# Side-chain changes in a minibinder for universal stress protein G

The target was universal stress protein G from Salmonella typhimurium.

Target sequence: MYKTIIMPVDVFEMELSDKAIRHAEFLAQQDGVIHLLHVLPGSASMSLHRFAADVRRFEEHLQHEAETRLQTMVGHFSIDPSRIKTHVRFGSVRDVVNEMGEELDADVVVIGSRNPSITTHLLGSNASSVVRHATLPVLVVR

Starting binder: GPETEISEPDENGRKLFILRIGNVTVYIKSKTTEDLYDGLELAEKTADEYEGKPKPKKIKIKKPNFDLILEFDEDDN

Folding the sequences together gives this model.
Amino acid sequence: MYKTIIMPVDVFEMELSDKAIRHAEFLAQQDGVIHLLHVLPGSASMSLHRFAADVRRFEEHLQHEAETRLQTMVGHFSIDPSRIKTHVRFGSVRDVVNEMGEELDADVVVIGSRNPSITTHLLGSNASSVVRHATLPVLVVR
Amino acid sequence: GPETEISEPDENGRKLFILRIGNVTVYIKSKTTEDLYDGLELAEKTADEYEGKPKPKKIKIKKPNFDLILEFDEDDN
Repeated sequence: MYKTIIMPVDVFEMELSDKAIRHAEFLAQQDGVIHLLHVLPGSASMSLHRFAADVRRFEEHLQHEAETRLQTMVGHFSIDPSRIKTHVRFGSVRDVVNEMGEELDADVVVIGSRNPSITTHLLGSNASSVVRHATLPVLVVR
Repeated sequence: GPETEISEPDENGRKLFILRIGNVTVYIKSKTTEDLYDGLELAEKTADEYEGKPKPKKIKIKKPNFDLILEFDEDDN
């Protein structure tokens, strides 16, 4: 059933949600594919003029850094790395998750709550927005 | 290079982002990239307020969701 799993993550957080990783691996079983997704806000919606070119260059660096951190995160999984795909997209987390879900014909979205060592059990604004607007089943791992 | 930098998170999960823009160096300390982008927008607005005026060496702005520091190069008469 869970052949295609989307896992939105924030690679700039202090700690990774290992618990969410274990749940996603359990759902994937023998042959499911996990899509790690980091969404950056993007500068396109900003009202910049003087700083615009420099912000775009910074944004390219930020994208590259996010890609690198996603690859490092692949190493935290126990399943075969070939079953883990990484994505950096621009936009809102809510919209990108739904768009990717449709694009991939995804089965489920797995969301970890934030860093379990320093945050409360409350959903962050991005996770809450994904749950409220989901077009797919959502598993929230606290 | 040193034009851009992202620190390790501090005890509150906040990271330092450093960006050099012409004669201005922008430092933003924030937890999320959404807050970072808010800081970048405020950085330009703040720099614009000093266009054509004497510039302080440093401006510090604290917000609930990010800290912003602008450093202006000494030069320019």

All structures and binding effects described here were computed, and none is an experimental measurement.

## Glu44→Phe

In the binder's helix, Glu44 lay against target Leu48, His49 and Phe51 and hydrogen-bonded to the target backbone from His49 to Phe51. Changing it to phenylalanine left predicted binding about the same, and the starting design remained the baseline.

The ring contacted target Met46, Leu48, Phe51 and Val55. Added nonpolar contact may have merely offset the lost hydrogen bonds.

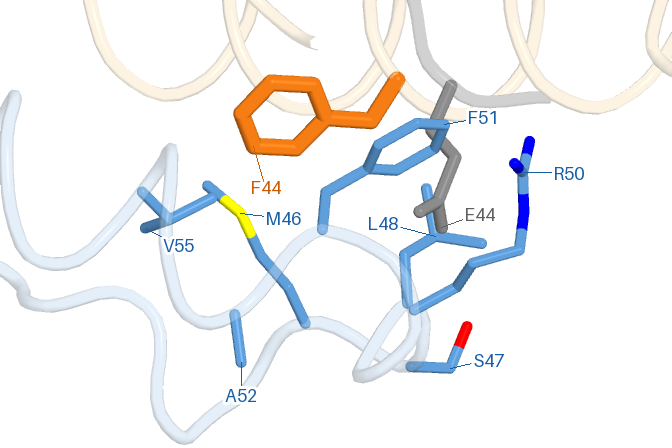
Glu44→Phe, with the old side chain gray, the new one orange, and target residues including Met46, Phe51 and Val55 blue. The close-ups each come from a single predicted structure, whose polar contacts are dashed; the text counts only contacts that most of the models share.

## Lys15→Arg

Lys15, on the binder's second strand, rested on target Phe12 and hydrogen-bonded to its backbone. The arginine variant was a better predicted binder and became the baseline.

Arg15 kept both interactions, despite lying near the positively charged target Arg69. Its flat guanidinium group may have suited the aromatic Phe12, although the contacts did not clearly explain the gain.

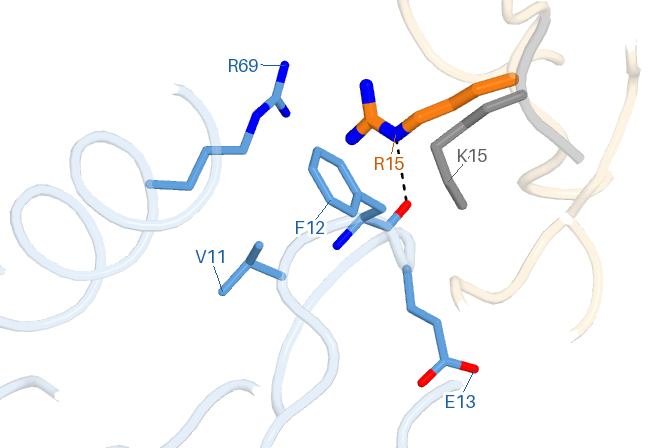
Lys15→Arg beside target Val11, Phe12, Glu13 and Arg69.

## Thr4→Phe, Lys29→Leu and Thr33→Glu

Thr4, on the binder's first strand, touched target Phe58 and His61, while Lys29 on the third had no lasting partner. Helical Thr33 hydrogen-bonded to target Asp10 and His38 and contacted Leu40 and Pro41. The calculation slightly favored the triple change, which was carried forward.

Phe4 additionally reached target Arg57, and Leu29 stayed unengaged. Glu33 still bonded to target His38 but placed its negative charge near Asp10. The larger ring might have outweighed that repulsion, but no change was tested alone.

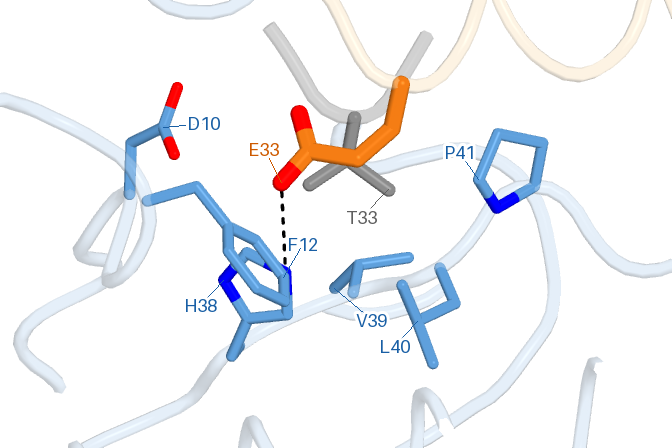
Thr33→Glu among target Asp10, Phe12, His38 and Pro41.

## Glu41→Asp

Glu41 in the binder's helix leaned on target Met46. Shortening it to aspartate made little difference by the score, so glutamate stayed. Asp41 only grazed target Met46 and Ser47, suggesting that the original contact contributed little.

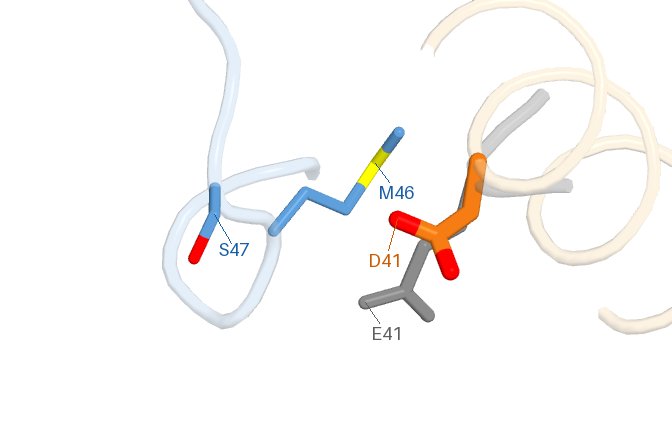
Glu41→Asp beside target Met46 and Ser47.

## Glu3→Trp and Phe4→Tyr

The binder's loop residue Glu3 formed a salt bridge with target Arg57 while lying near the acidic Asp54. Neighboring binder residue Phe4 covered target Arg57, Phe58 and His61. With tryptophan and tyrosine in their places, the variant roughly matched the baseline and was set aside.

Trp3 contacted target Arg57, Phe58 and His61, and Tyr4 kept the latter two. Aromatic packing and relief of charge repulsion possibly balanced the lost salt bridge.

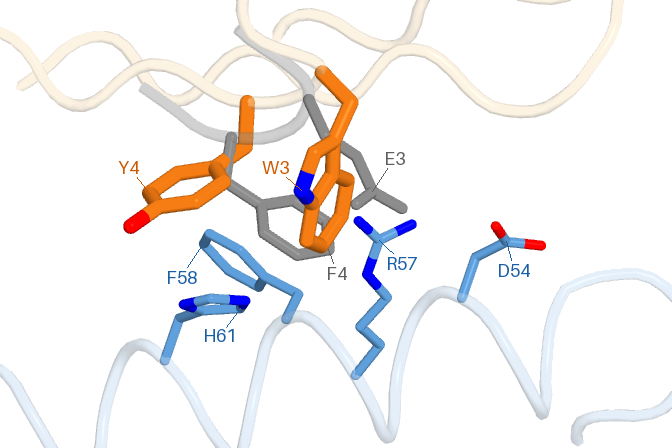
Glu3→Trp and Phe4→Tyr with target Asp54, Arg57, Phe58 and His61.

## Glu33→Thr and Glu44→Leu

Two glutamates in the binder's helix were replaced: Glu33, bonded to target His38 near Asp10, and Glu44, bonded to the backbone of the target's His49–Phe51 loop. The modelled interaction became slightly stronger, and both changes entered the baseline.

The restored Thr33 regained hydrogen bonds to target Asp10, while Leu44 nestled against target Met46, His49, Phe51 and Val55. Separating like charges, fitting leucine to a largely nonpolar patch, or both could have helped.

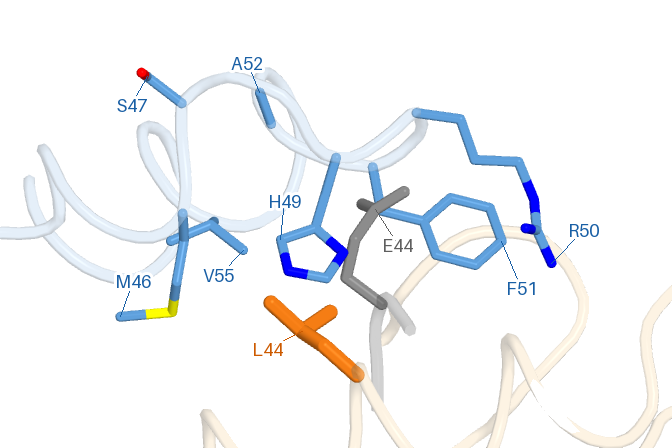
Glu44→Leu among target Met46, His49, Phe51 and Val55.

## Glu34→Asp

Glu34, early in the binder's helix, only brushed target Pro41, Val93 and Asn126. Aspartate was neither favored nor disfavored and was not adopted. It formed a hydrogen bond to target Asn126, perhaps worth little more than the bonds to water it would replace.

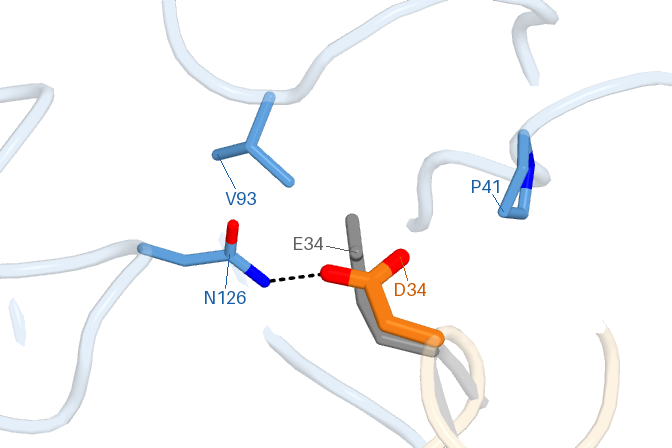
Glu34→Asp near target Pro41, Val93 and Asn126.

## Phe17→Tyr and Glu34→Asp

This variant paired the same change at the loosely engaged Glu34 with tyrosine in place of Phe17, which contacted target Phe12 and Leu62 from the binder's second strand. It was inferior by the score, and the baseline stood.

Asp34 again bonded to target Asn126, but Tyr17 scarcely met its two partners, and binder Thr33 lost its bonds to target Asp10. Since Asp34 alone had been neutral, the cost probably arose from tyrosine or from the combination.

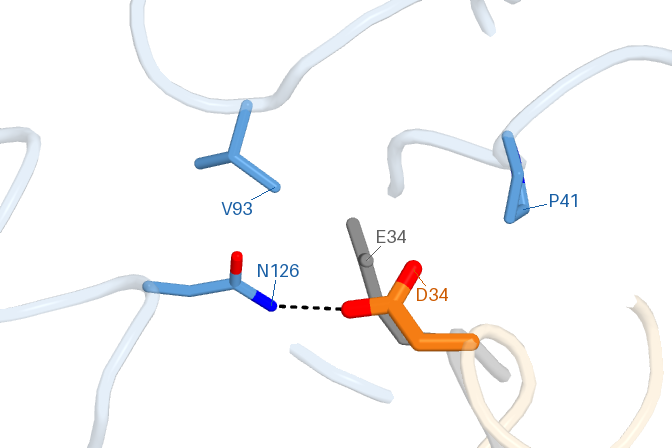
Glu34→Asp in the paired variant, with target Pro41, Val93 and Asn126.

## Leu19→Tyr

From the binder's second strand, Leu19 pressed against target Phe58. Tyrosine gave a comparable predicted binder, so leucine was retained.

Tyr19 contacted target Asp54 and Phe58 and hydrogen-bonded to their backbones. Nearby losses may have cancelled the benefit: binder Ile21 left target Phe51, and binder Gly22 lost its bond to target Asp54.

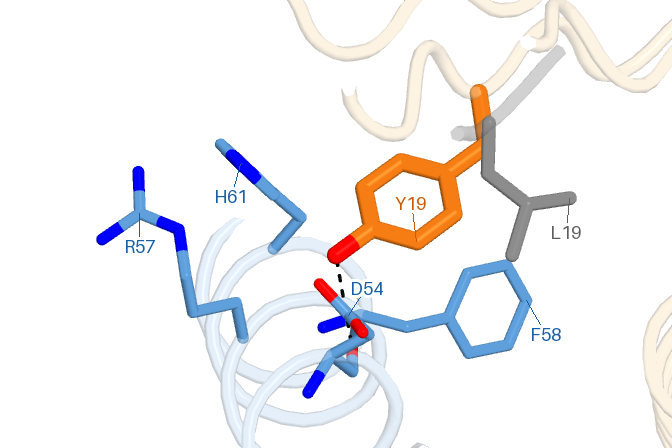
Leu19→Tyr alongside target Asp54, Arg57, Phe58 and His61.

## Phe4→Tyr, Arg15→Trp and Lys31→Val

In the baseline, Phe4 spanned target Phe58, His61, Leu62 and Glu65, Arg15 held target Phe12, and loop residue Lys31 skimmed target Phe12 and Glu13. Changing all three produced a poorer predicted binder, which was dropped.

Tyr4 exchanged target Leu62 and Glu65 for Arg57. Trp15 preserved the interactions with target Phe12 and added Arg69, while Val31 reached target Ile118. Elsewhere, binder Leu36 lost target Phe58, and binder Leu44 lost target Met46 and His49. The helix may have seated less well, though no single change could be blamed.

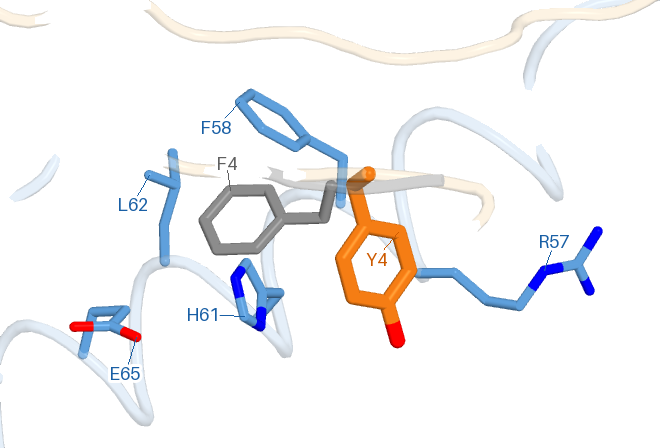
Phe4→Tyr with target Arg57, Phe58, His61, Leu62 and Glu65.

## Phe17→Tyr and Ile21→Leu

Both changes fell on the binder's second strand, where Phe17 met target Phe12 and Leu62, and Ile21 met target Phe51 and Asp54. The modelled interaction was essentially unchanged, and neither was kept.

Leu21 preserved isoleucine's partners, as expected of a similar aliphatic side chain. Tyr17 again made only faint contact, so that loosening alone seemed insufficient to explain the earlier decline with Asp34.

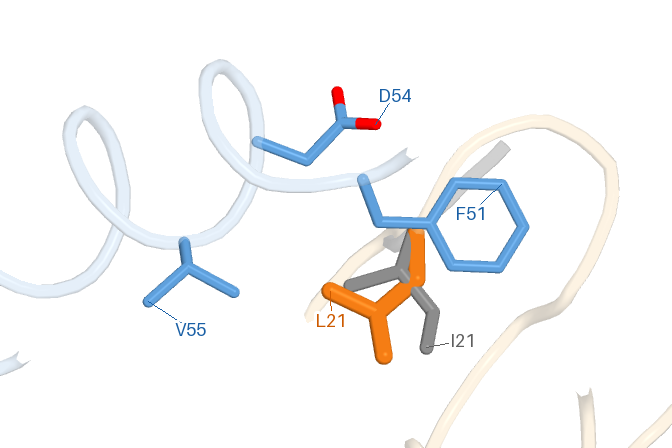
Ile21→Leu beside target Phe51, Asp54 and Val55.

## Thr32→His and Tyr37→Asn

Binder loop residue Thr32 touched target Glu13. On the binder's helix, Tyr37 lay across target Pro41, Gly42, Met46 and Leu62 and hydrogen-bonded to Glu59. The calculation strongly disfavored this pair of changes, leaving the baseline in place.

His32 added a hydrogen bond to target Glu13. Asn37 touched target Pro41 and bonded to the Gly42 backbone, but no longer reached Met46, Leu62 or Glu59. Losing a ring that bridged several target segments was the likelier cause, although it was not isolated.

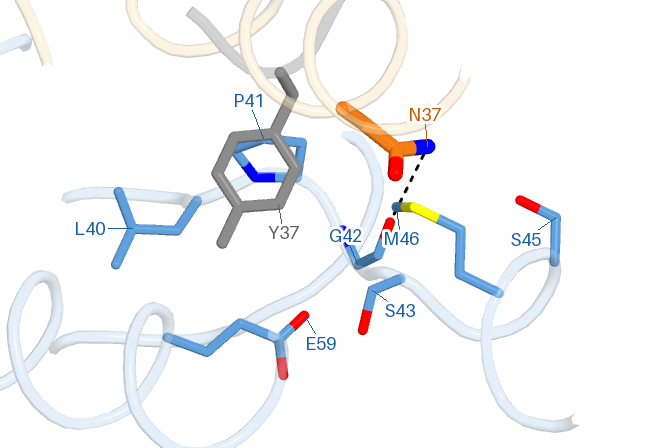
Tyr37→Asn among target Pro41, Gly42, Met46 and Glu59.

## Glu34→Tyr and Asp48→Val

Near opposite ends of the binder's helix, Glu34 made marginal contact around target Pro41, while Asp48 hydrogen-bonded to target His49 and formed a salt bridge with Arg50. With both changed, the modelled interaction weakened, and the variant was discarded.

Tyr34 contacted target Pro41, Val93 and His121, and Val48 met target Phe51. This packing may not have repaid the loss of aspartate's polar interactions, but a cost from tyrosine could not be excluded.

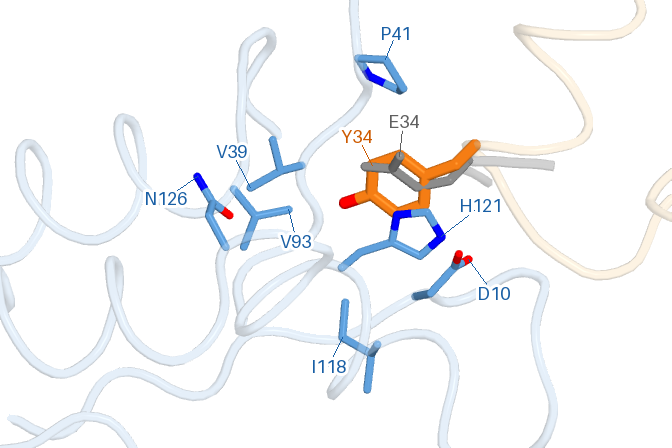
Glu34→Tyr near target Pro41, Val93, His121 and Asn126.

## Thr32→Asn

Thr32 sat against target Glu13, just before the binder's helix. The asparagine variant was about level by the score and was not retained. Asn32 kept that contact, suggesting that either small polar residue could serve.

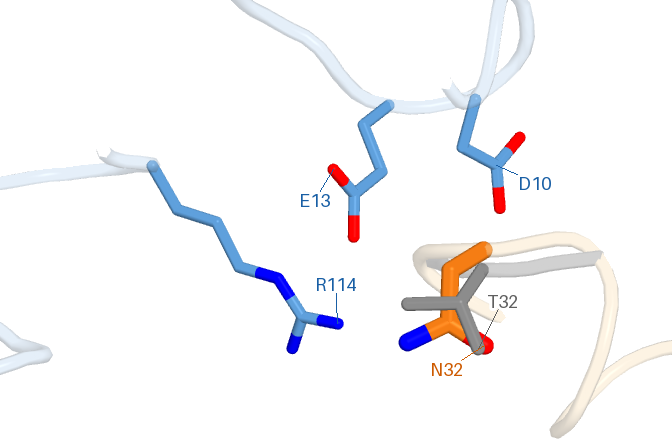
Thr32→Asn with target Asp10, Glu13 and Arg114.

## Thr33→Val

Binder Thr33 hydrogen-bonded to target Asp10 and His38 and rested on Leu40 and Pro41. Valine, similar in shape but lacking the hydroxyl, left predicted binding much as before, and threonine remained.

Of those partners, Val33 kept only Pro41. The hydrogen bonds apparently offered little net benefit, perhaps because forming them required shedding water.

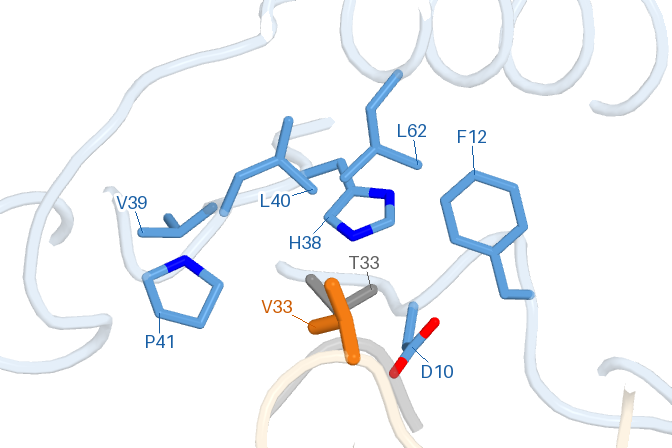
Thr33→Val among target Asp10, His38, Leu40 and Pro41.

## The design with Thr4→Phe, Lys15→Arg, Lys29→Leu and Glu44→Leu

The best design overall carried these four changes. It was a far better predicted binder than the start, and its interface was modelled with confidence.

Final binder: GPEFEISEPDENGRRLFILRIGNVTVYILSKTTEDLYDGLELALKTADEYEGKPKPKKIKIKKPNFDLILEFDEDDN

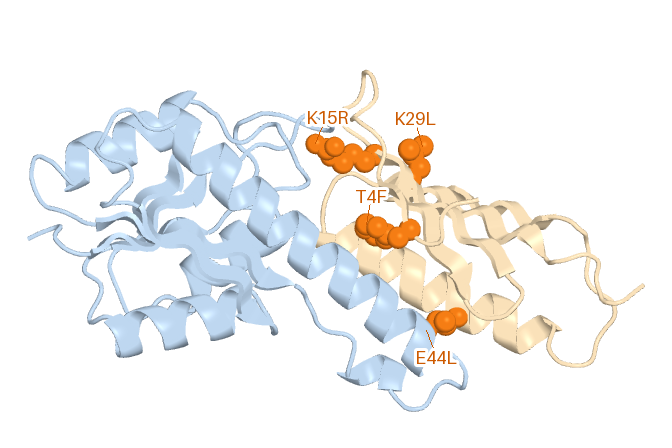
The final complex, with the target pale blue, the binder pale orange and side chains differing from the start as orange spheres.

## What the predictions favored

The preferred designs covered a nonpolar target surface formed by Phe12, Met46, Phe51, Phe58 and Leu62. The binder's strands supplied Phe4, Ile6, Phe17, Leu19 and Ile21, and its helix supplied Leu36, Tyr37, Leu40 and Leu44. Phe4 and Leu44 were favored only within combined changes, whereas arginine at position 15, against target Phe12, outperformed lysine on its own.

The predictions also favored keeping tyrosine at binder position 37, for broad packing and a bond to target Glu59, and an acidic residue at 48, facing target Arg50. Both lessons rested on paired changes. Binder positions 19, 32, 33, 34 and 41 each tolerated an alternative without gain.

The calculations argued against shrinking binder Tyr37, removing the charge of binder Asp48, or introducing bulk where existing helix contacts would be lost. Extra rings and hydrogen bonds did not reliably strengthen predicted binding.